# Reading the interface between a minibinder and an Amycolatopsis CHAP domain protein

The target, a CHAP domain-containing protein from Amycolatopsis (possibly one domain of it): MRHALRFCGILLTLSAALVATPANAAQAPAVNRYAPGECTWWASARRAEVGRPIPQVWGNAKTWDDFARRDGYAVDQTPAVGAIMQSDAGSLGHVAVVETVDADGRWQVSEMNQVAWNVVSYRTFTAAQAASYDFIH

The starting minibinder, 65 residues long: MILRFKLEPNRMVRKTLKSGLIVSALKVGDRVMIAVWDPKTGTSIQAVIDSDASDPIEVEVEVDD

Co-folded model of the target and the binder:
Amino acid sequence: MRHALRFCGILLTLSAALVATPANAAQAPAVNRYAPGECTWWASARRAEVGRPIPQVWGNAKTWDDFARRDGYAVDQTPAVGAIMQSDAGSLGHVAVVETVDADGRWQVSEMNQVAWNVVSYRTFTAAQAASYDFIH
Amino acid sequence: MILRFKLEPNRMVRKTLKSGLIVSALKVGDRVMIAVWDPKTGTSIQAVIDSDASDPIEVEVEVDD
Repeated sequence: MRHALRFCGILLTLSAALVATPANAAQAPAVNRYAPGECTWWASARRAEVGRPIPQVWGNAKTWDDFARRDGYAVDQTPAVGAIMQSDAGSLGHVAVVETVDADGRWQVSEMNQVAWNVVSYRTFTAAQAASYDFIH
Repeated sequence: MILRFKLEPNRMVRKTLKSGLIVSALKVGDRVMIAVWDPKTGTSIQAVIDSDASDPIEVEVEVDD
């Protein structure tokens, strides 16, 4: 199966090999100014995918909680589906996206650059561990 | 020009064009995400394509560079 996408011309084009697709199979192109392969790119991409885009100017993950508060987003200690988990860990911080929260308060994130650059991975946390992070809604 | 990506699940692959644009492709679940990024301007766009094809998947991206 082949998929085609045209860029730097006038039009992004998908080949017919892709187009045996459900309704709304391709989303309209979205801006994502964060660097591909990094945690920030993934969080921005995932937010756009679920219809909750974020501003493209928040810089390194370490500063996302401060910029989010300034831009009017709720930031608290509560994981919720679609929220960004933000951590100041490391020199640049880290961000991930909450994918699930279960009835006993465990929560799972999806993230890039946690295991390795360019790699999506998943982690599951206990309810108590949420106190160590900010969640941007 | 036509770029070809062979994608394993959850691993983004990138190619750098002569212009300096970086084209990246990523298979996650039944979705393929394509990003075109210009590091000089910080300009980037992404597209998401539904695909139920078996892994690994081969994706062609046509770029008018």

The site centred on a target helix bearing Trp41, Trp42, Ala45 and Glu49, together with nearby Asn118 and Val120. The binder covered it with Met12, Leu26, Val28, Arg31, Met33 and Ala35. Its fifth strand formed backbone hydrogen bonds along target residues Ala25 to Asn32, and its sixth met the target's N-terminal segment.

The structures and binding effects described here were computed, so they are plausible estimates and not measurements. Each variant was built on the baseline, meaning the best design up to that point, and compared with it. Mutated residues always belong to the binder.

## The binder's sheet and the target helix

Histidine in place of Arg31, with valine in place of Met33, gave a large predicted loss. On the fourth strand, Arg31 had formed a salt bridge with target Glu49, and Met33 had rested against target Ala45. The variant could not be placed reliably on the target. The shorter side chains may have failed to reach the helix, but neither mutation was tested alone.

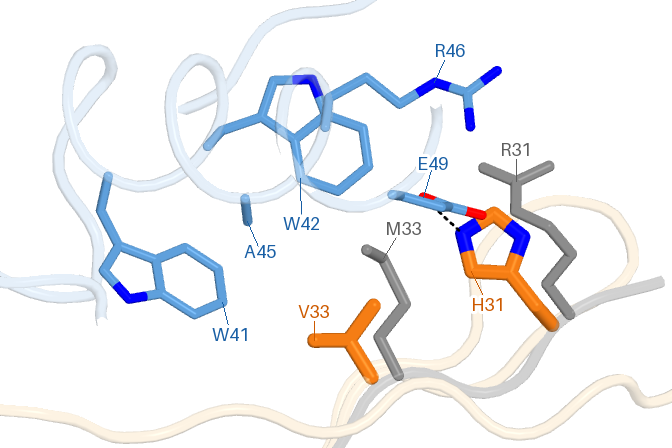
Histidine in place of Arg31 and valine in place of Met33, with old side chains gray, new ones orange, and target residues including Ala45 and Glu49 blue. The close-ups each come from a single predicted structure, whose polar contacts are dashed; only those that persist from model to model count as bonds in the text.

Tryptophan in place of Ile45, on the fifth strand, left predicted binding about the same. Isoleucine had only grazed target Ala30, whereas the larger ring lay against target Phe7 and Val31 and the binder shifted. The added contact brought no advantage, so the starting design remained the baseline.

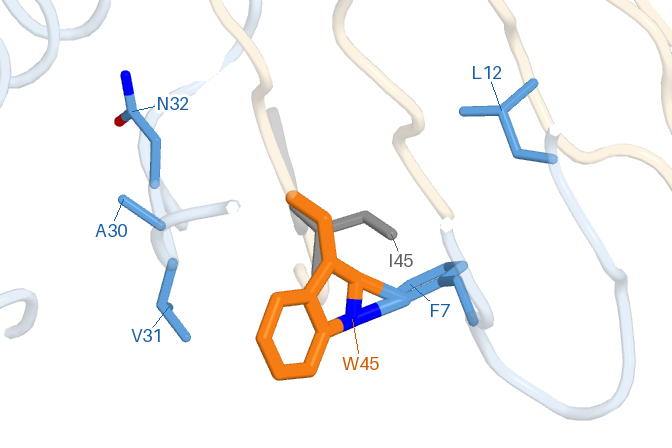
Tryptophan in place of Ile45, near target Phe7, Ala30 and Val31.

Valine in place of Ile49 also made no appreciable predicted difference. This fifth-strand residue had lightly touched target Ala25, and valine brushed target Ala25 and Ala26, so there was apparently little packing to lose.

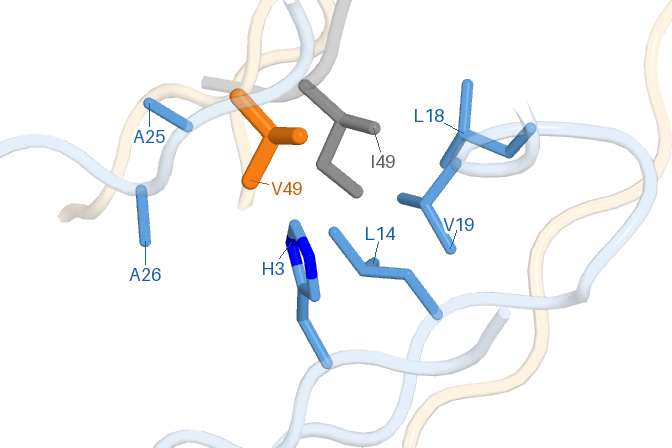
Valine in place of Ile49, near target Ala25 and Ala26.

Pairing glutamine in place of Arg31 with lysine in place of Val48 produced a predicted loss. Glutamine reduced the salt bridge with target Glu49 to a hydrogen bond. Lysine kept the fifth strand's backbone bond to target Gln27 and leaned on Glu49 without forming a salt bridge. The missing charge pair may explain the result.

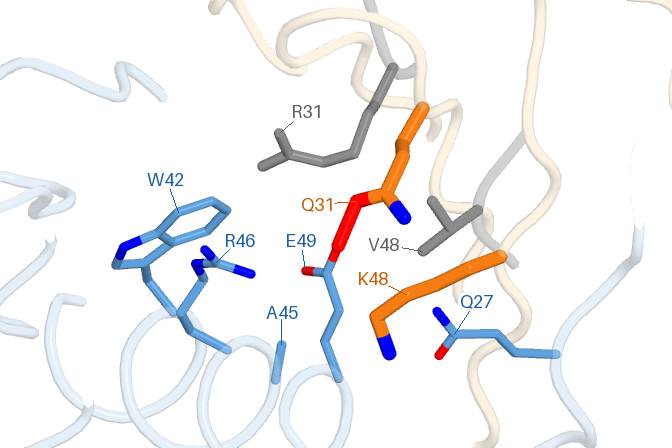
Glutamine in place of Arg31 and lysine in place of Val48, with target Gln27, Arg46 and Glu49.

With asparagine in place of Ile45 and tyrosine in place of Asp50, the result was a predicted loss. Position 45 still only skimmed target Ala30. Farther along the strand, position 50 gave up its backbone hydrogen bond to target Ala25 and found no lasting partner. Either mutation could have been responsible.

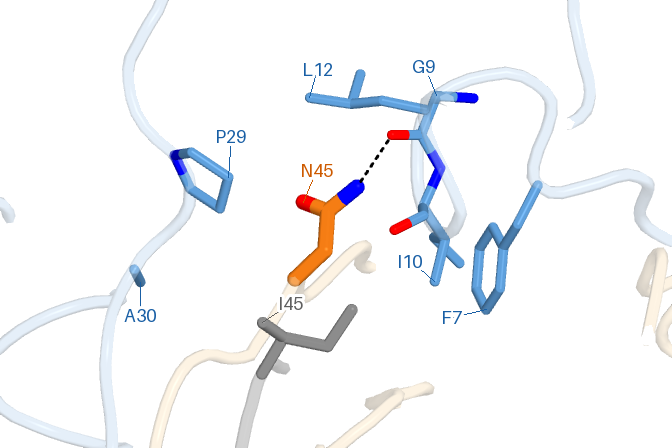
Asparagine in place of Ile45, near target Phe7, Pro29 and Ala30.

Tryptophan in place of Ala35 and asparagine in place of Glu60 led to a large predicted loss. Position 35 still met target Trp41, but the binder moved, and the sixth-strand backbone bond at position 60 switched from target Leu5 to Ser15. A bulky ring where a methyl group had fitted may have forced the rearrangement.

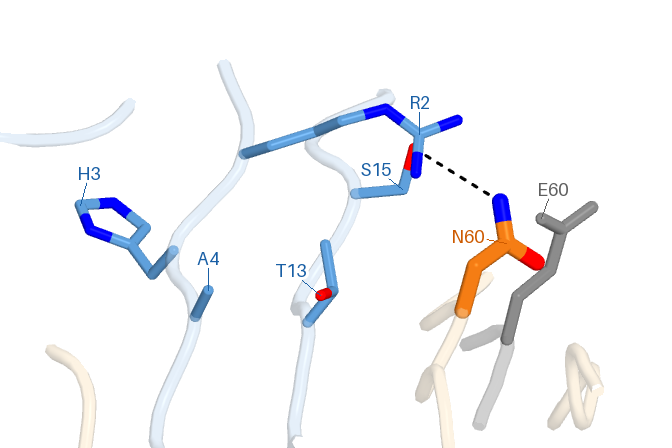
Asparagine in place of Glu60, with target Arg2, Thr13 and Ser15.

Histidine in place of Arg31, this time with threonine in place of Asp50, brought a predicted loss. Threonine bonded to target Asn24 instead of Ala25. Histidine, usually uncharged, hydrogen-bonded to target Glu49 without a salt bridge. Every replacement of Arg31 had now fared poorly, suggesting that its charge or reach mattered, although each came with another mutation.

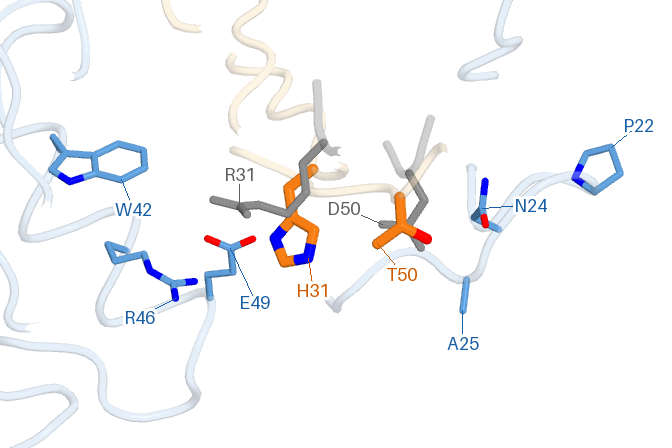
Histidine in place of Arg31 and threonine in place of Asp50, with target Asn24, Ala25 and Glu49.

Serine in place of Asp50 plus arginine in place of Glu60 was predicted to be roughly neutral. The backbone bonds to target Ala25 and Leu5 gave way to glancing contacts. New interactions elsewhere, including binder Val48 against target Glu49, may have compensated. The baseline was still the starting design.

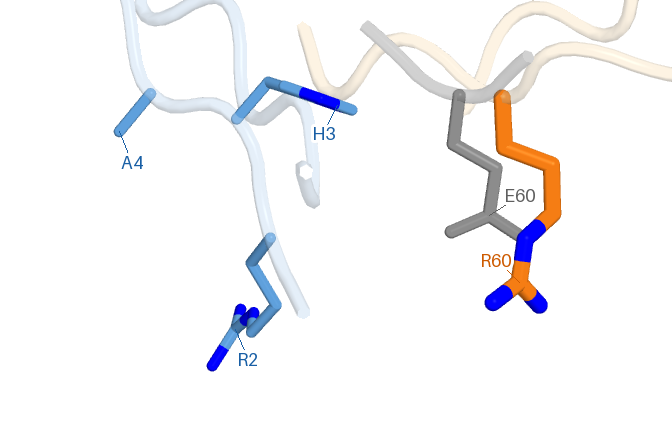
Arginine in place of Glu60, with target Arg2, His3 and Ala4.

## Around the target's Arg33 and Asn118 loops

Lysine in place of Gly42 yielded a predicted gain and entered the baseline. At the start of the fifth strand, lysine touched target Arg33 as faintly as glycine had. However, binder Trp37 now lay against target Arg33 and Tyr34, and binder Thr43 against Arg33. Replacing a flexible glycine may have steadied the strand and positioned these neighbours.

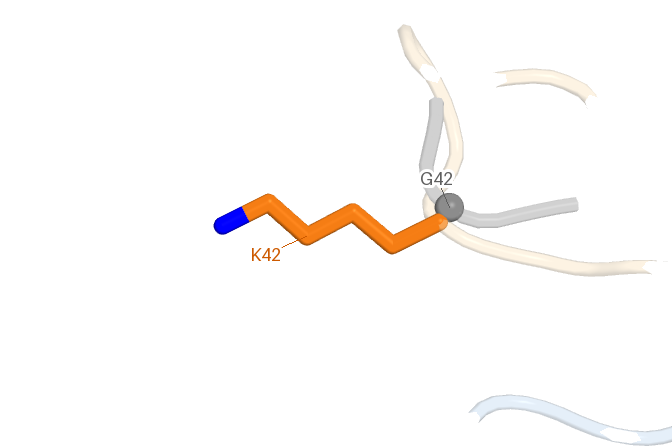
Lysine in place of Gly42, with no target residue near enough to be drawn.

Lysine in place of Gln46, together with serine in place of Asp64, caused a large predicted loss. Position 46, midway along the fifth strand, kept its backbone bond to target Ala30. It lost its hydrogen bond to target Asn32 and its packing against Ala30 and Ala45, bonding to the Ala45 backbone instead. The binder's tail also lost faint contacts with target Gly9 to Leu11. A charge may have been poorly suited to the space between the target alanines.

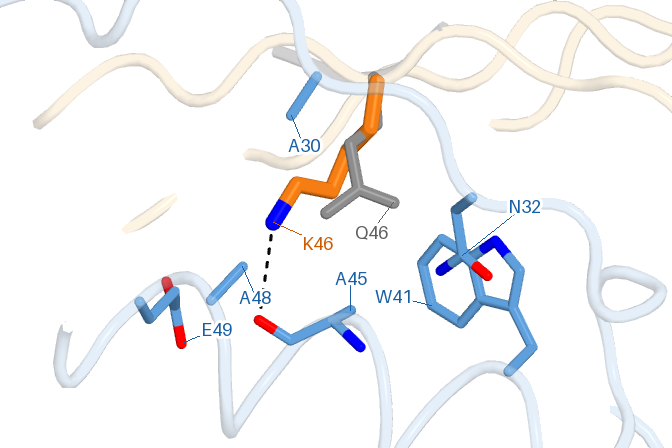
Lysine in place of Gln46, among target Ala30, Asn32, Trp41 and Ala45.

A variant with serine in place of Met12 and glutamine in place of Glu62 suffered a large predicted loss. From its loop, Met12 had nestled against target Pro36, Trp41 and Asn118, while sixth-strand Glu62 had formed a salt bridge with target Arg6. No dependable binding arrangement emerged. Small, polar serine probably could not fill methionine's place, though its effect was not isolated.

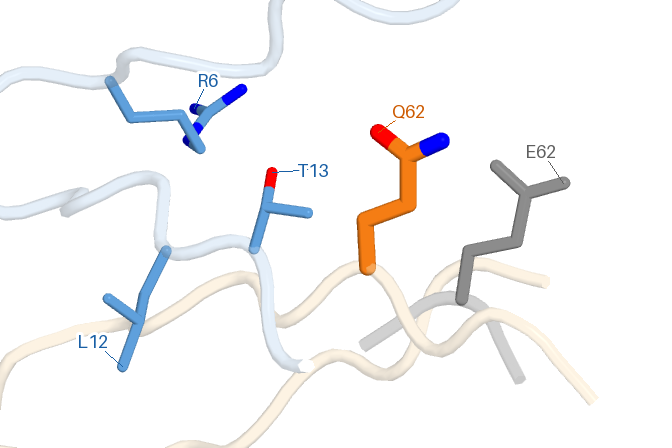
Glutamine in place of Glu62, with target Arg6, Leu12 and Thr13.

Arginine in place of Thr41 and threonine in place of Val48 gave a predicted gain, and both were carried forward. Loop position 41 went from brushing target Arg33 to having no consistent contact. Thr48 turned valine's marginal contacts in this baseline into a backbone bond with target Gln27, plus packing and a hydrogen bond with target Glu49. Threonine keeps valine's strand-friendly branching while adding a hydroxyl, which could explain the gain, although Arg41 may have contributed.

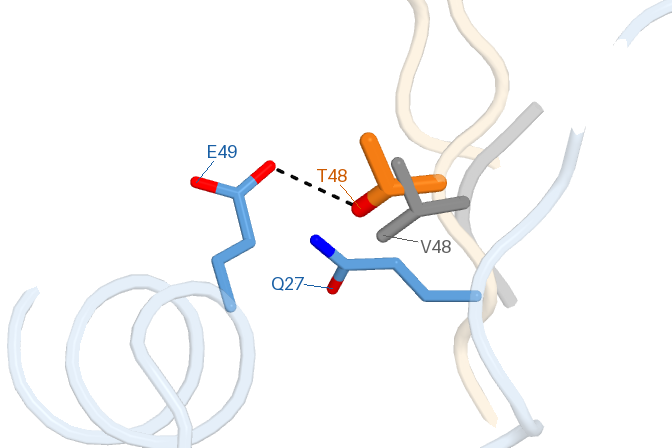
Threonine in place of Val48, beside target Gln27 and Glu49.

## Along the target's N-terminal segment

Isoleucine in place of Val63 had essentially no predicted effect. This end of the sixth strand merely exchanged a light touch on target Phe7 for one on Ile10, and the mutation was not kept.

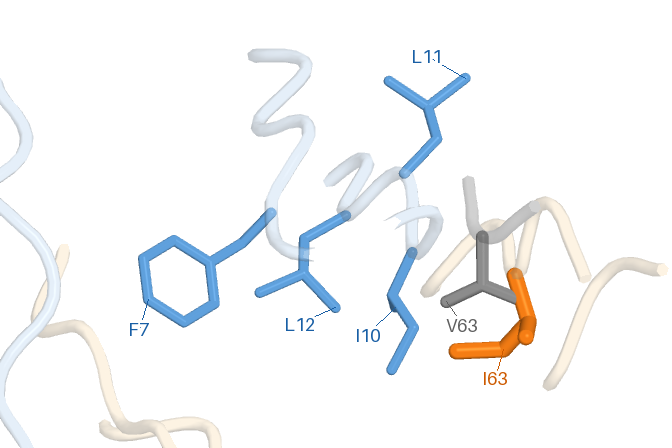
Isoleucine in place of Val63, near target Phe7 and Ile10.

For alanine in place of Ser44 with serine in place of Val63, the outcome was a large predicted loss. Ser44 had held the backbone of target Asn32 through both its own backbone and its hydroxyl, and alanine kept neither bond. Position 63 stayed peripheral, while the binder shifted and lost packing against target Phe7, Val31 and Val120. Ser44 may therefore have kept the fifth strand aligned.

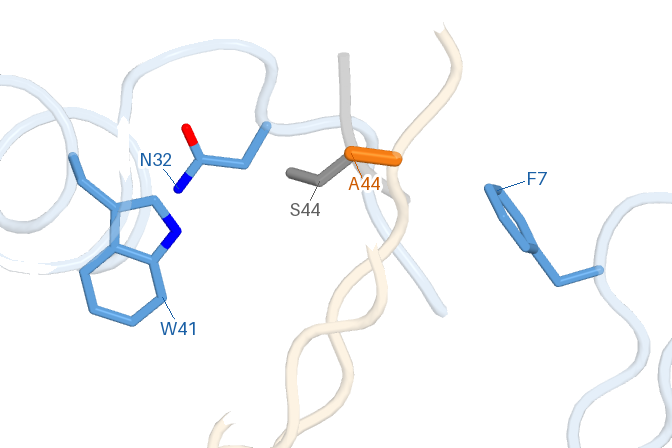
Alanine in place of Ser44, with target Phe7, Asn32 and Trp41.

Phenylalanine in place of Ile45 resulted in a predicted loss. Both side chains rested on target Val31, and the contacts offered no clear explanation. Bulk alone seems insufficient, since tryptophan had been tolerated here in the starting design.

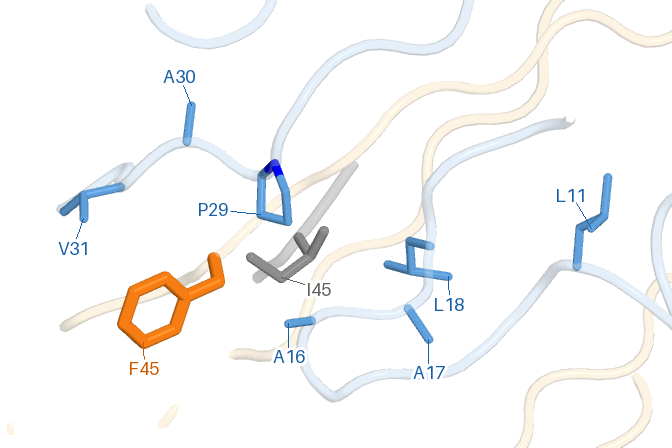
Phenylalanine in place of Ile45, near target Pro29, Ala30 and Val31.

Leucine in place of Glu62 left the prediction nearly level. The salt bridge to target Arg6 and the backbone bond to target Leu5 disappeared as the binder moved. These contacts seemed dispensable, which pointed toward Met12 as the likelier source of the earlier paired loss.

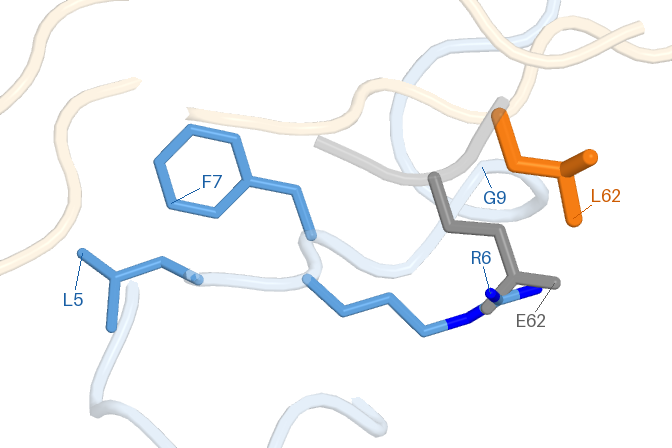
Leucine in place of Glu62, near target Leu5, Arg6 and Phe7.

Asparagine in place of Asp50 brought neither a clear predicted gain nor a loss. A hydrogen bond to target Asn24 faded to a light touch, and the repositioned binder lost sixth-strand contacts with target Arg2 and Leu5. This edge again appeared forgiving, and the baseline stood.

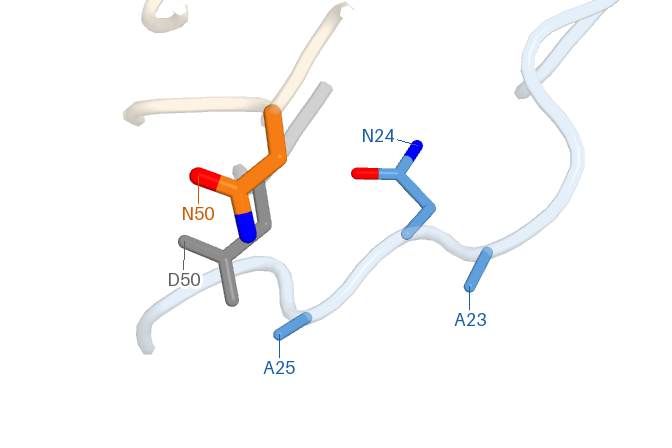
Asparagine in place of Asp50, beside target Ala23, Asn24 and Ala25.

## Against target Trp41 and Trp42

Tyrosine in place of Leu26 and glycine in place of Ala53 produced a large predicted loss. Leu26, on the third strand, had fitted against target Trp42 and Val120, whereas loop residue Ala53 had scarcely reached target Met1 and His3. The modelled complex was too uncertain to interpret. Tyrosine may have been too large or polar for that hydrophobic patch, though glycine could also have loosened the loop.

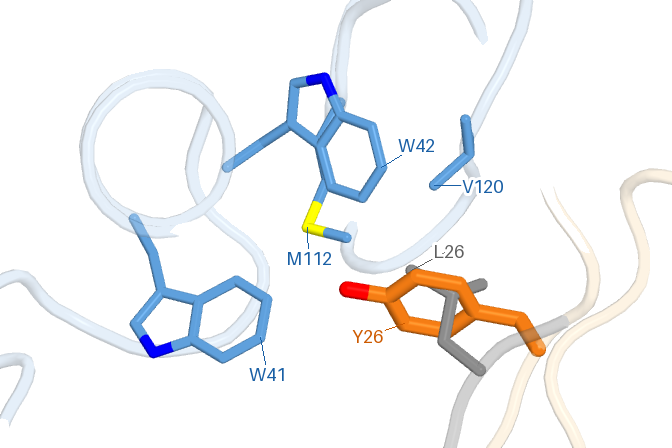
Tyrosine in place of Leu26, with target Trp41, Trp42, Met112 and Val120.

Valine in place of both Thr43 and Gln46 delivered a predicted gain, and the pair joined the baseline. Val43 lay against target Arg33 as threonine had. Val46 kept the backbone bond to target Ala30 but moved its packing from target Ala30 and Ala45 to Trp41, which also gained a hydrogen bond from binder Ser44. Valine's preference for strands and its nonpolar surface may both have helped. Binder Thr48 lost its hydrogen bond to target Glu49, so that bond was apparently not essential.

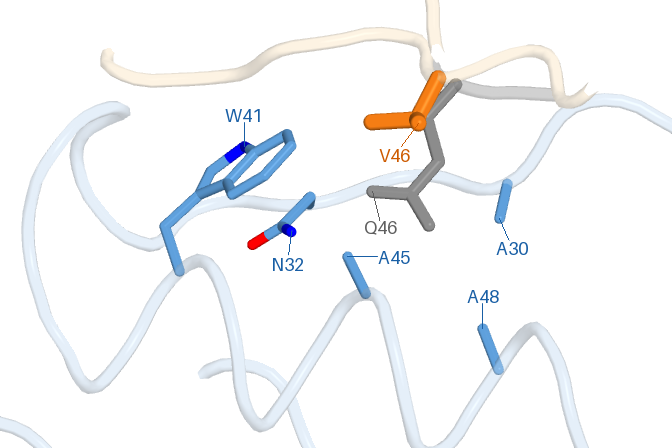
Valine in place of Gln46, among target Ala30, Asn32, Trp41 and Ala45.

## The whole interface

The best design carried Arg41, Lys42, Val43, Val46 and Thr48, and showed a large predicted gain over the start, with a confidently modelled interface.

Its sequence: MILRFKLEPNRMVRKTLKSGLIVSALKVGDRVMIAVWDPKRKVSIVATIDSDASDPIEVEVEVDD

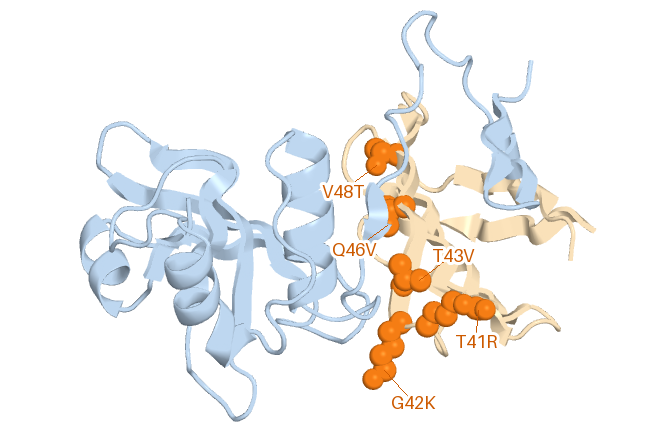
The whole final complex, with the target pale blue, the binder pale orange, and side chains that differ from the start as orange spheres.

The predictions favored a hydrophobic cover over target Trp41, Trp42 and Val120, supplied by binder Met12, Leu26, Val28, Met33 and Val46. Beside it, they favored a long, positive side chain at binder position 31 to pair with target Glu49. They also favored a fifth strand bonded to the backbone of target Ala30 and Asn32, with serine at 44, lysine over glycine at 42, and compact, branched residues at 43, 46 and 48. Binder Trp37 supplied a broad aromatic surface for the target loop from Arg33 to Pro36.

The predictions argued against replacing binder Arg31 or Ser44, shortening Met12 or Met33, placing lysine at 46, or adding large rings at 26 and 35, though all of that evidence came from paired mutations. Aromatic residues at binder position 45 offered no benefit. Contacts with the target's extreme N-terminus often rearranged at little predicted cost, so they appeared less worth pursuing than the hydrophobic cover and the paired strand.